# Changing a nanobody's side chains against a bacterial response regulator

The starting design was a nanobody that sat against its target, a bacterial response regulator, using all three CDR loops and part of its framework. Nothing was measured: all structures and effects on binding came from a model.

Target sequence: MIKRILVIDDDEAIRKVFLLALEGTSFQVDTVSSGEKGIEMVQEQSYDLIYIDLKMPGMNGVDTLKKIRKINPDIPVYIITAYYGEFADQLTKAQADGLNFELMMKPLTMDQIVCLTRGILEGSTLY

Starting nanobody: QVQLQESGGGLVQAGGSLRLSCAASGTIDKILQMGWYRQAPGKEREFVAAILEGGRTLYADSVKGRFTISRDNAKNTVYLQMNSLKPEDTAVYYCAVRVLNLVLNVARLYWGQGTQVTVSS

Modelled complex:
Amino acid sequence: MIKRILVIDDDEAIRKVFLLALEGTSFQVDTVSSGEKGIEMVQEQSYDLIYIDLKMPGMNGVDTLKKIRKINPDIPVYIITAYYGEFADQLTKAQADGLNFELMMKPLTMDQIVCLTRGILEGSTLY
Amino acid sequence: QVQLQESGGGLVQAGGSLRLSCAASGTIDKILQMGWYRQAPGKEREFVAAILEGGRTLYADSVKGRFTISRDNAKNTVYLQMNSLKPEDTAVYYCAVRVLNLVLNVARLYWGQGTQVTVSS
């Protein structure tokens, strides 16, 4: 079965980096520019991995993940952030409330995206 | 791989004090945050206190002024000094440490097994 990845980030440059990084893989990559659209995509089809930018206009990445977890509690999710300290309070509260996610720190390299993605989807528990 | 060793829990009367410790060991590139969470029977886990890499501290409103978090960077150890303890502080206290892997730039959260704190009236 083809593995499907959803990338939710309002920054076009980041969406392009994910597409380019994963171009040579067998994975299908969908990108969307908002949390609201990301929720719609998860409602319409199954994903094997979701990347969510933390800081987005309107619905931020934590709020987006909360709604996605009501649809599917088990999909691996990585929240992407440039500044851990700025969001430490919000991330700490989300963790206390039992919200499951991991973090990926900006800046992102294409090698990091490929290595992490293949590890999750092909190595099952590599990370 | 990161392992967390918690200590310092126990039974204490209301108004008393306890000091929790948590030492992190294993493959540790960079610690972004060390902290404590607690879970009372039948309740959801809640945040207690954290200390960030730069030294900034975070506290839940319910413990501000009574609890103090600190760390020893040389030992990768976080401490929670709990003063003026109340029966509602009774819970299992969990150490949590977020470690950045510098190769993948991924920050994973590790949890301890928990230590019981019981505050009797």
């Amino acid at each position: 079965m083809i593995k499907r990845i959803l990338v939710i980030d309002d920054d076009e440059a980041i969406r392009k980096v994910f597409l380019l990084a994963l171009e040579g893989t067998s994975f299908q990559v969908d990108t969307v520019s908002s949390g609201e659209k990301g929720i719609e995509m998860v409602q319409e089809q199954s994903y094997d991995l979701i990347y969510i930018d933390l800081k987005m206009p309107g619905m931020n990445g934590v709020d987006t993940l909360k709604k996605i977890r009501k649809i599917n509690p088990d999909i691996p999710v990585y929240i992407i952030t440039a500044y851990y300290g700025e969001f430490a309070d919000q991330l700490t509260k989300a963790q206390a409330d039992g919200l499951n996610f991991e973090l990926m720190m900006k800046p992102l390299t294409m090698d990091q995206i490929v290595c992490l993605t293949r590890g999750i989807l092909e190595g099952s528990t590599l990370y | 791989q990161v392992q967390l060793q918690e200590s310092g829990g126990g039974l204490v009367q209301a108004g008393g004090s306890l000091r929790l410790s948590c030492a992190a060991s294993g493959t540790i590139d960079k610690i972004l945050q060390m902290g404590w969470y607690r879970q009372a029977p039948g309740k959801e886990r809640e945040f207690v206190a954290a200390i960030l890499e730069g030294g900034r501290t975070l506290y839940a409103d319910s413990v501000k002024g009574r609890f103090t978090i600190s760390r020893d960077n040389a030992k990768n150890t976080v401490y929670l000094q709990m003063n003026s303890l109340k029966p509602e502080d009774t819970a299992v206290y969990y150490c949590a440490v977020r470690v950045l892997n510098l190769v993948l730039n991924v920050a994973r959260l590790y949890w301890g097994q928990g230590t019981q704190v019981t505050v009797s009236s």

Residues are numbered sequentially along each chain, without an antibody scheme. The binder's CDR3 lay along a target strand, where its Asn105 and Ala107 made backbone hydrogen bonds with target Met105 and Leu103. Binder Leu32, Gln33, Tyr37 and Phe47 met a helical surface running from target Tyr84 to Ala96, and binder Arg56 formed a salt bridge with target Asp89.

Each trial altered the parent sequence, meaning the best design so far, and only a variant that improved on it was carried forward.

## Trial 1: L100F and V106M

When the binder carried L100F and V106M, its predicted affinity fell. Phe100 rested on target Met105, which leucine had only grazed, and Met106 traded target Tyr127 for Met104. Nearby, the binder lost its hold on target Gln112 and Cys115, suggesting that the added bulk unsettled the loop.

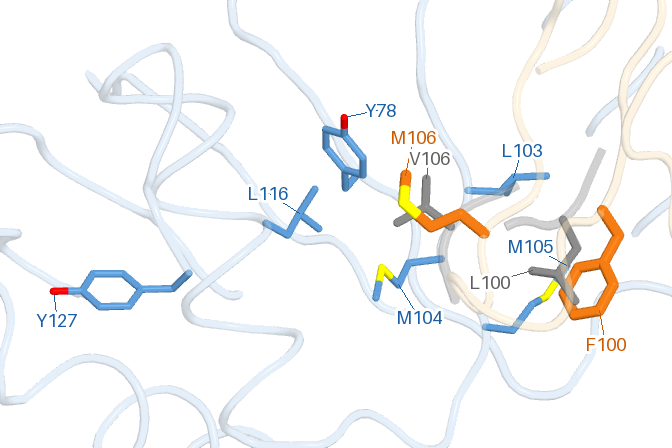
V106M and L100F, with old side chains in gray, new ones in orange, and target residues including Tyr78, Met104 and Met105 in blue. The close-ups each come from a single predicted structure, whose polar contacts are dashed; the text goes by what most predictions agree on, which may be fewer bonds.

## Trial 2: R98L and V106M

With R98L and V106M, the modelled complex seemed far more loosely bound. Binder Arg98 had lain against target Tyr84 and Leu103, and Val106 against target Tyr78, Leu116 and Tyr127. The variant could not be placed reliably, so there were no new contacts to explain the drop.

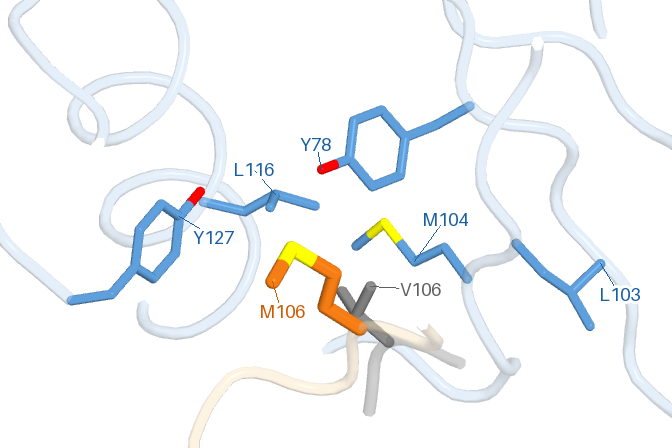
V106M beside target Tyr78, Leu116 and Tyr127.

## Trial 3: V103Y and R108K

The predicted interaction benefited from V103Y and R108K, and both joined the parent sequence. Tyr103 kept valine's backbone hydrogen bond to target Gln112. Arg108 had leaned on target Tyr127, whereas Lys108 lay against target Glu102. A positive side chain plausibly suited that acidic neighbour, although neither change was tested alone.

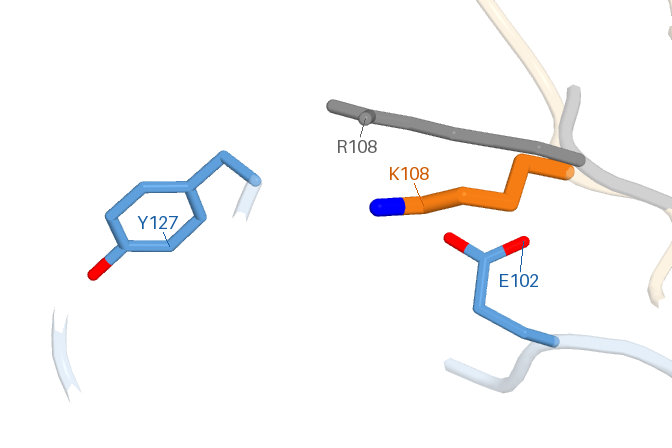
R108K with target Glu102 and Tyr127.

## Trial 4: N105Y

According to the prediction, the N105Y variant bound worse than the parent sequence. Tyrosine preserved the backbone pairing and packing with target Met105, but lost the hydrogen bond from asparagine's side chain to that residue's backbone. A short amide can bond with an adjacent main chain in a way that tyrosine's distant hydroxyl probably could not.

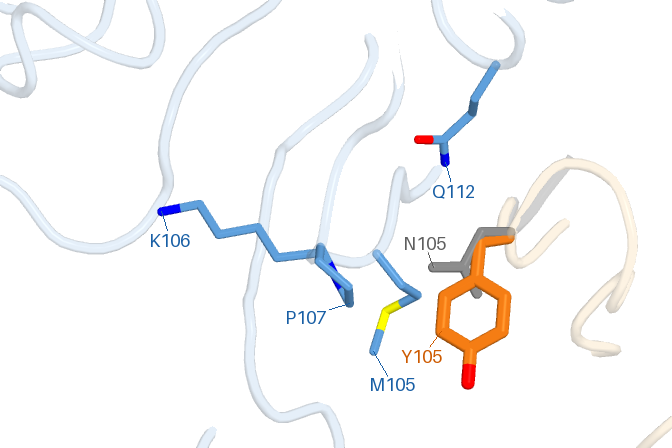
N105Y near target Met105, Pro107 and Gln112.

## Trial 5: L58T and L100Q

From what the model said, L58T and L100Q likely diminished binding. The shorter Thr58 nearly lost touch with target Asp89, while Gln100 settled onto target Met105. Binder Asn105 also lost its side-chain hydrogen bond to the target backbone, which may have outweighed the new packing.

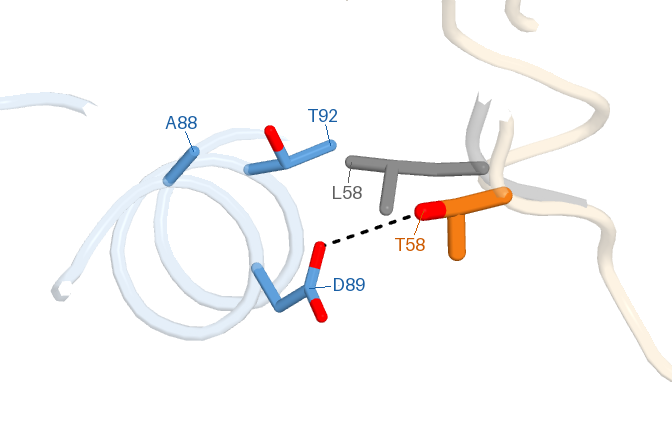
L58T beside target Ala88, Asp89 and Thr92.

## Trial 6: L52E and L100G

Once the binder carried L52E and L100G, its computed affinity fell sharply. Leu52 had touched target Ala88, but Glu52 put a negative charge near target Asp89, and Gly100 made no lasting contact. The binder shifted, its Gln33 leaving target Tyr84 and its Phe47 leaving target Thr92. Charge repulsion and a more flexible loop could both have contributed.

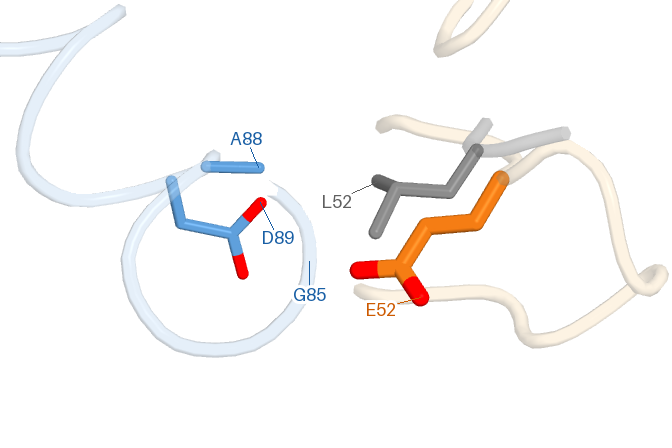
L52E with target Gly85, Ala88 and Asp89.

## Trial 7: N105V

With N105V, the predicted complex seemed more loosely bound. Valine kept the backbone pairing with target Met105 and added contact with target Gln112, but its hydrocarbon side chain could not replace asparagine's hydrogen bond. Binder Arg98, Lys108 and Leu109 also lost contacts with target Glu102. As with tyrosine, packing apparently did not make up for the amide.

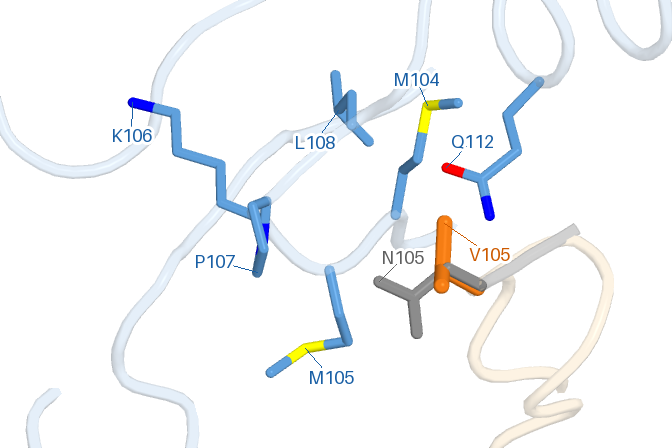
N105V among target Met105, Pro107 and Gln112.

## Trial 8: L104I

The modelled interaction suffered under L104I. Leucine had rested on target Cys115, while isoleucine met target Tyr127 instead. Because the two are equal in size and similarly hydrophobic, shape was the likely cause: isoleucine branches closer to the backbone.

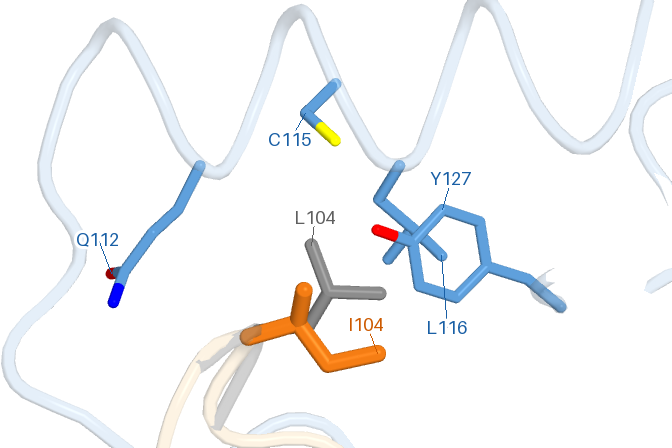
L104I near target Cys115 and Tyr127.

## Trial 9: R98Y and N105W

The variant with R98Y and N105W was predicted to bind far worse than the parent sequence. There, Arg98 had formed a salt bridge with target Glu102, and the Asn105 amide had bonded to the target backbone. Bulky aromatics removed both the charge and the amide, but without a dependable structure the cause remained uncertain.

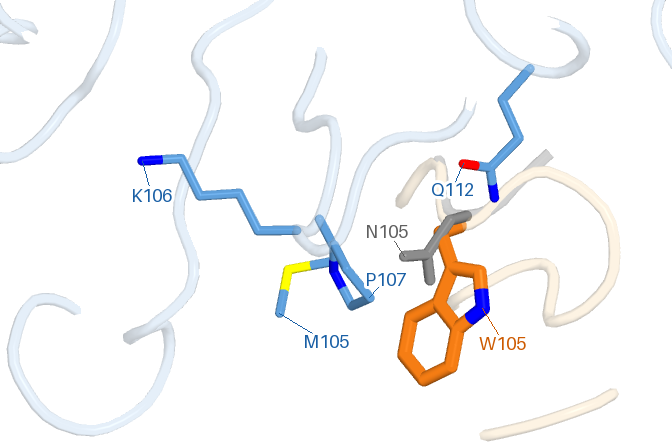
N105W beside target Met105, Lys106 and Pro107.

## Trial 10: L32P and N105D

By the model's account, L32P and N105D likely weakened binding greatly. No trustworthy arrangement emerged. Leu32 had touched target Tyr84, and proline may have distorted CDR1. Aspartate resembles asparagine in shape, but its charged side chain cannot donate a hydrogen bond to a backbone carbonyl.

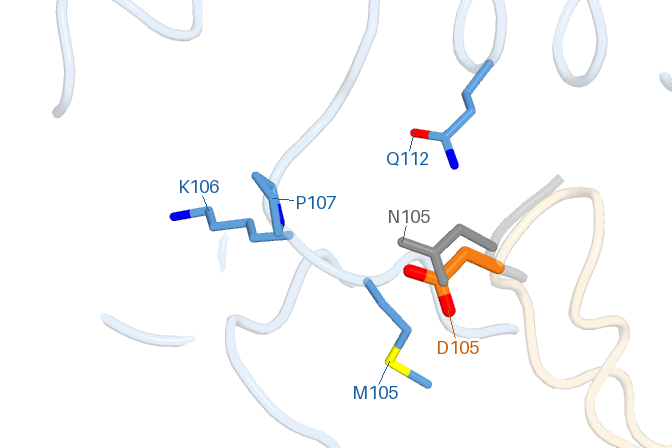
N105D with target Met105, Pro107 and Gln112.

## Trial 11: V106Q and K108M

When the binder carried V106Q and K108M, its expected affinity dropped steeply, and its position on the target became uncertain. Glutamine brought a polar group to a position that had faced the largely hydrophobic target Tyr78, Met104 and Leu116. Methionine removed the positive charge beside target Glu102. Either could have been costly.

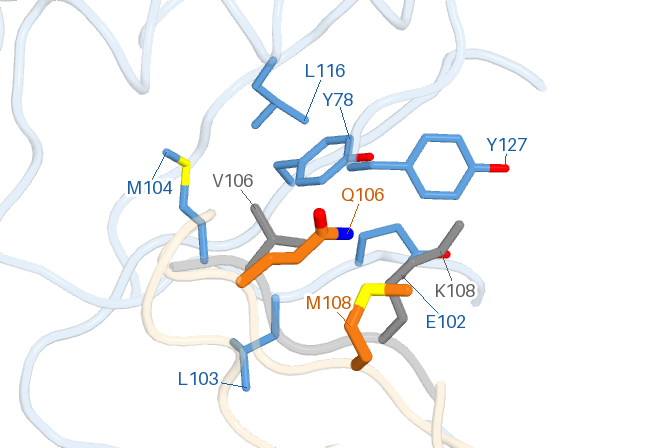
V106Q and K108M near target Tyr78, Glu102, Met104 and Leu116.

## Trial 12: L32M and L104F

With L32M and L104F, the computed complex seemed less tightly bound. Met32 kept target Tyr84 and reached target Met105, while Phe104 kept target Cys115 and reached target Tyr127. These contacts did not explain the decline, a reminder that touching more of a target need not mean fitting it better.

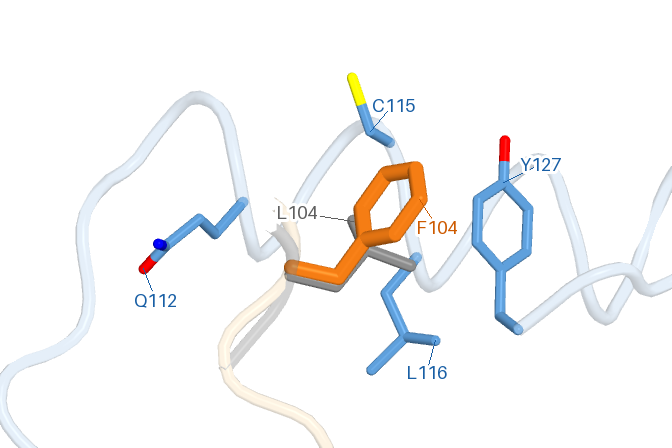
L104F beside target Cys115, Leu116 and Tyr127.

## Trial 13: L109A

The predicted interaction gained from L109A, which entered the parent sequence. Alanine gave up leucine's packing on target Gln95 but kept the backbone hydrogen bond to target Glu102. Binder Trp111 now rested on that glutamine, so trimming one side chain may have made room for another.

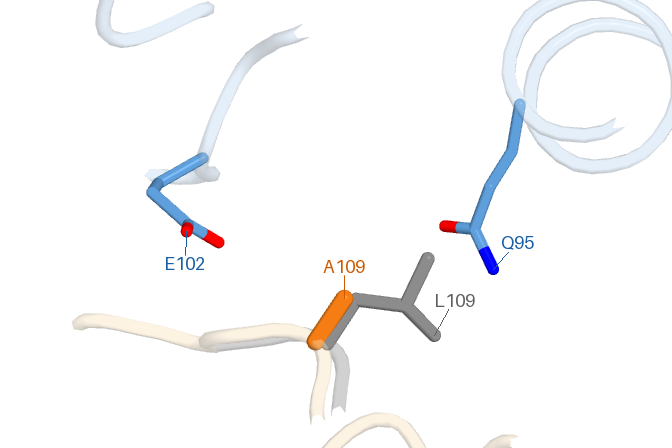
L109A with target Gln95 and Glu102.

## Trial 14: L58K and Y103W

According to the prediction, the variant with L58K and Y103W bound far worse than the parent sequence. Leu58 had lain against target Asp89, yet Lys58 bonded to the backbone of target Gly85 rather than pairing with the acid. Trp103 kept the backbone bond to target Gln112. Binder Gln33, Arg45 and Phe47 lost contacts around target Thr92 and Gln95, suggesting a poorer seat on the helix.

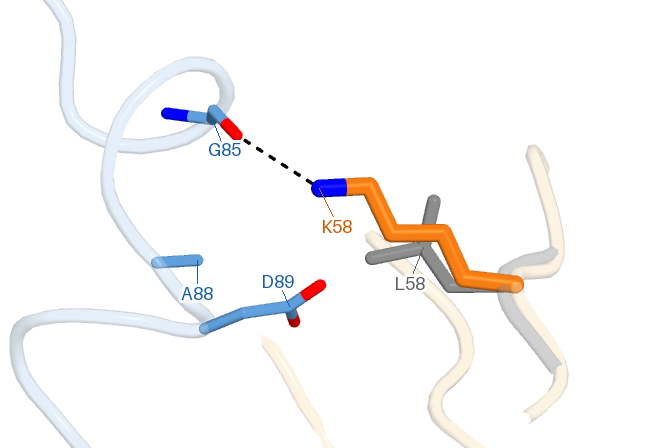
L58K near target Gly85, Ala88 and Asp89, with the old binder laid onto the new pose.

## Trial 15: L104V and V106I

From what the model said, L104V and V106I likely diminished binding by a wide margin. Ile106 kept valine's partners, but Val104 left target Cys115 and only brushed target Gln112, to which binder Tyr103 lost its backbone bond. This echoed L104I, hinting that early branching suited position 104 poorly, though the larger Ile106 may have shared the blame.

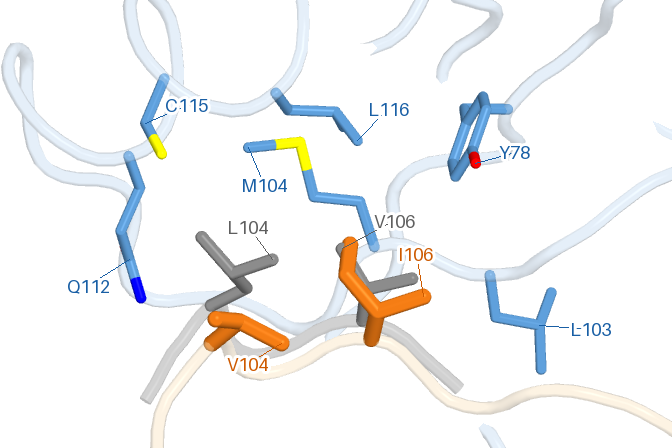
V106I and L104V among target Tyr78, Gln112, Cys115 and Leu116.

## Trial 16: K108R and A109H

Once the binder carried K108R and A109H, its predicted affinity declined. Arg108 stayed against target Glu102 and added hydrogen bonds to target Tyr78 and the backbone of target Tyr127. His109 took over target Gln95 from binder Trp111. That reversal of the L109A arrangement may have cost more than the new bonds supplied.

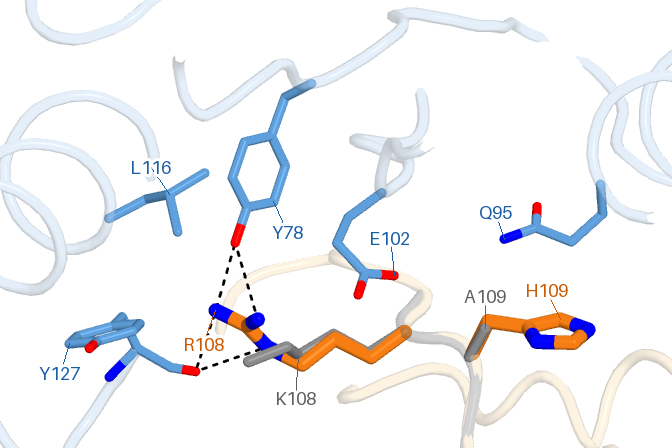
K108R and A109H with target Tyr78, Gln95, Glu102 and Tyr127.

## Trial 17: N101F and V106A

With N101F and V106A, the modelled complex seemed more tightly bound, and both changes were kept. Asn101 had lacked a stable partner, whereas Phe101 lay against target Tyr127. Ala106 only skimmed the hydrophobic patch that valine had occupied. Binder Gln33 left target Tyr84 and pressed against target Thr92. The aromatic contact may have helped, and the smaller alanine may have let the binder resettle, but their effects were not separated.

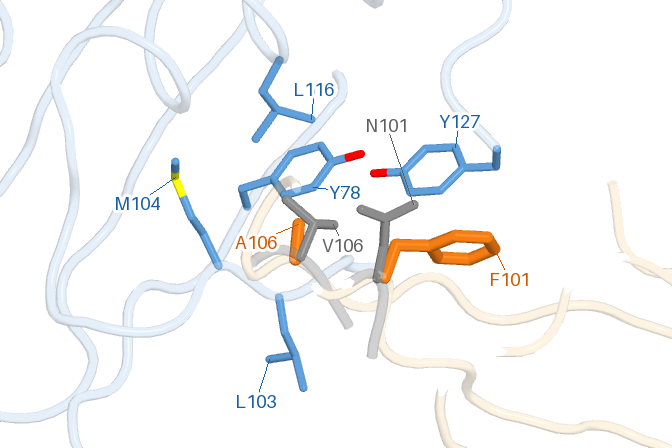
V106A and N101F beside target Tyr78, Met104, Leu116 and Tyr127.

## The resulting design

The best design combined N101F, V103Y, V106A, R108K and L109A, all in CDR3, and was predicted to bind far better than the start.

Final nanobody: QVQLQESGGGLVQAGGSLRLSCAASGTIDKILQMGWYRQAPGKEREFVAAILEGGRTLYADSVKGRFTISRDNAKNTVYLQMNSLKPEDTAVYYCAVRVLFLYLNAAKAYWGQGTQVTVSS

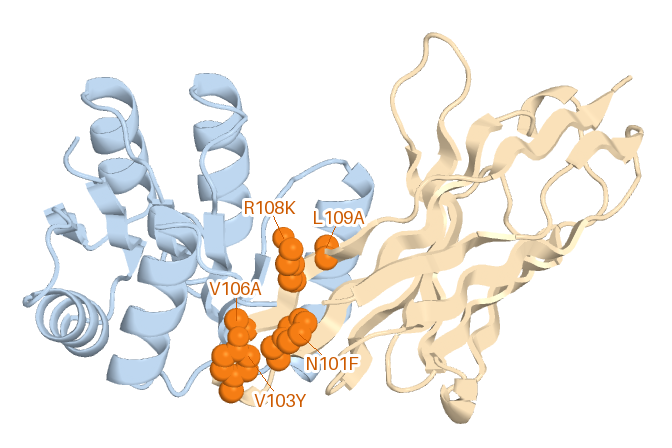
The whole final complex, with the target in pale blue, the binder in pale orange and the changed side chains as orange spheres.

## What this target wants from a binder

The predictions favor a CDR3 whose backbone bonds along the target strand from Glu102 to Met105. Single changes gave the clearest guidance: asparagine at binder position 105 to bond with the target backbone, leucine at 104 against target Cys115, and a small residue at 109.

Paired changes and the final structure suggest the rest. Positive side chains at binder positions 98 and 108 complement target Glu102, aromatics at 101 and 103 meet target Tyr127 and Leu126, and alanine suffices at 106. On the helical surface, binder Leu32, Gln33, Tyr37 and Phe47 supply packing and hydrogen bonds, while binder Arg56 pairs with target Asp89.

The predictions disfavor losing the amide at binder position 105 or branching close to the backbone at 104. More tentatively, they argue against an acid near target Asp89, anything larger than valine at binder position 106, and replacing binder Leu32, Leu58, Arg98 or Leu100.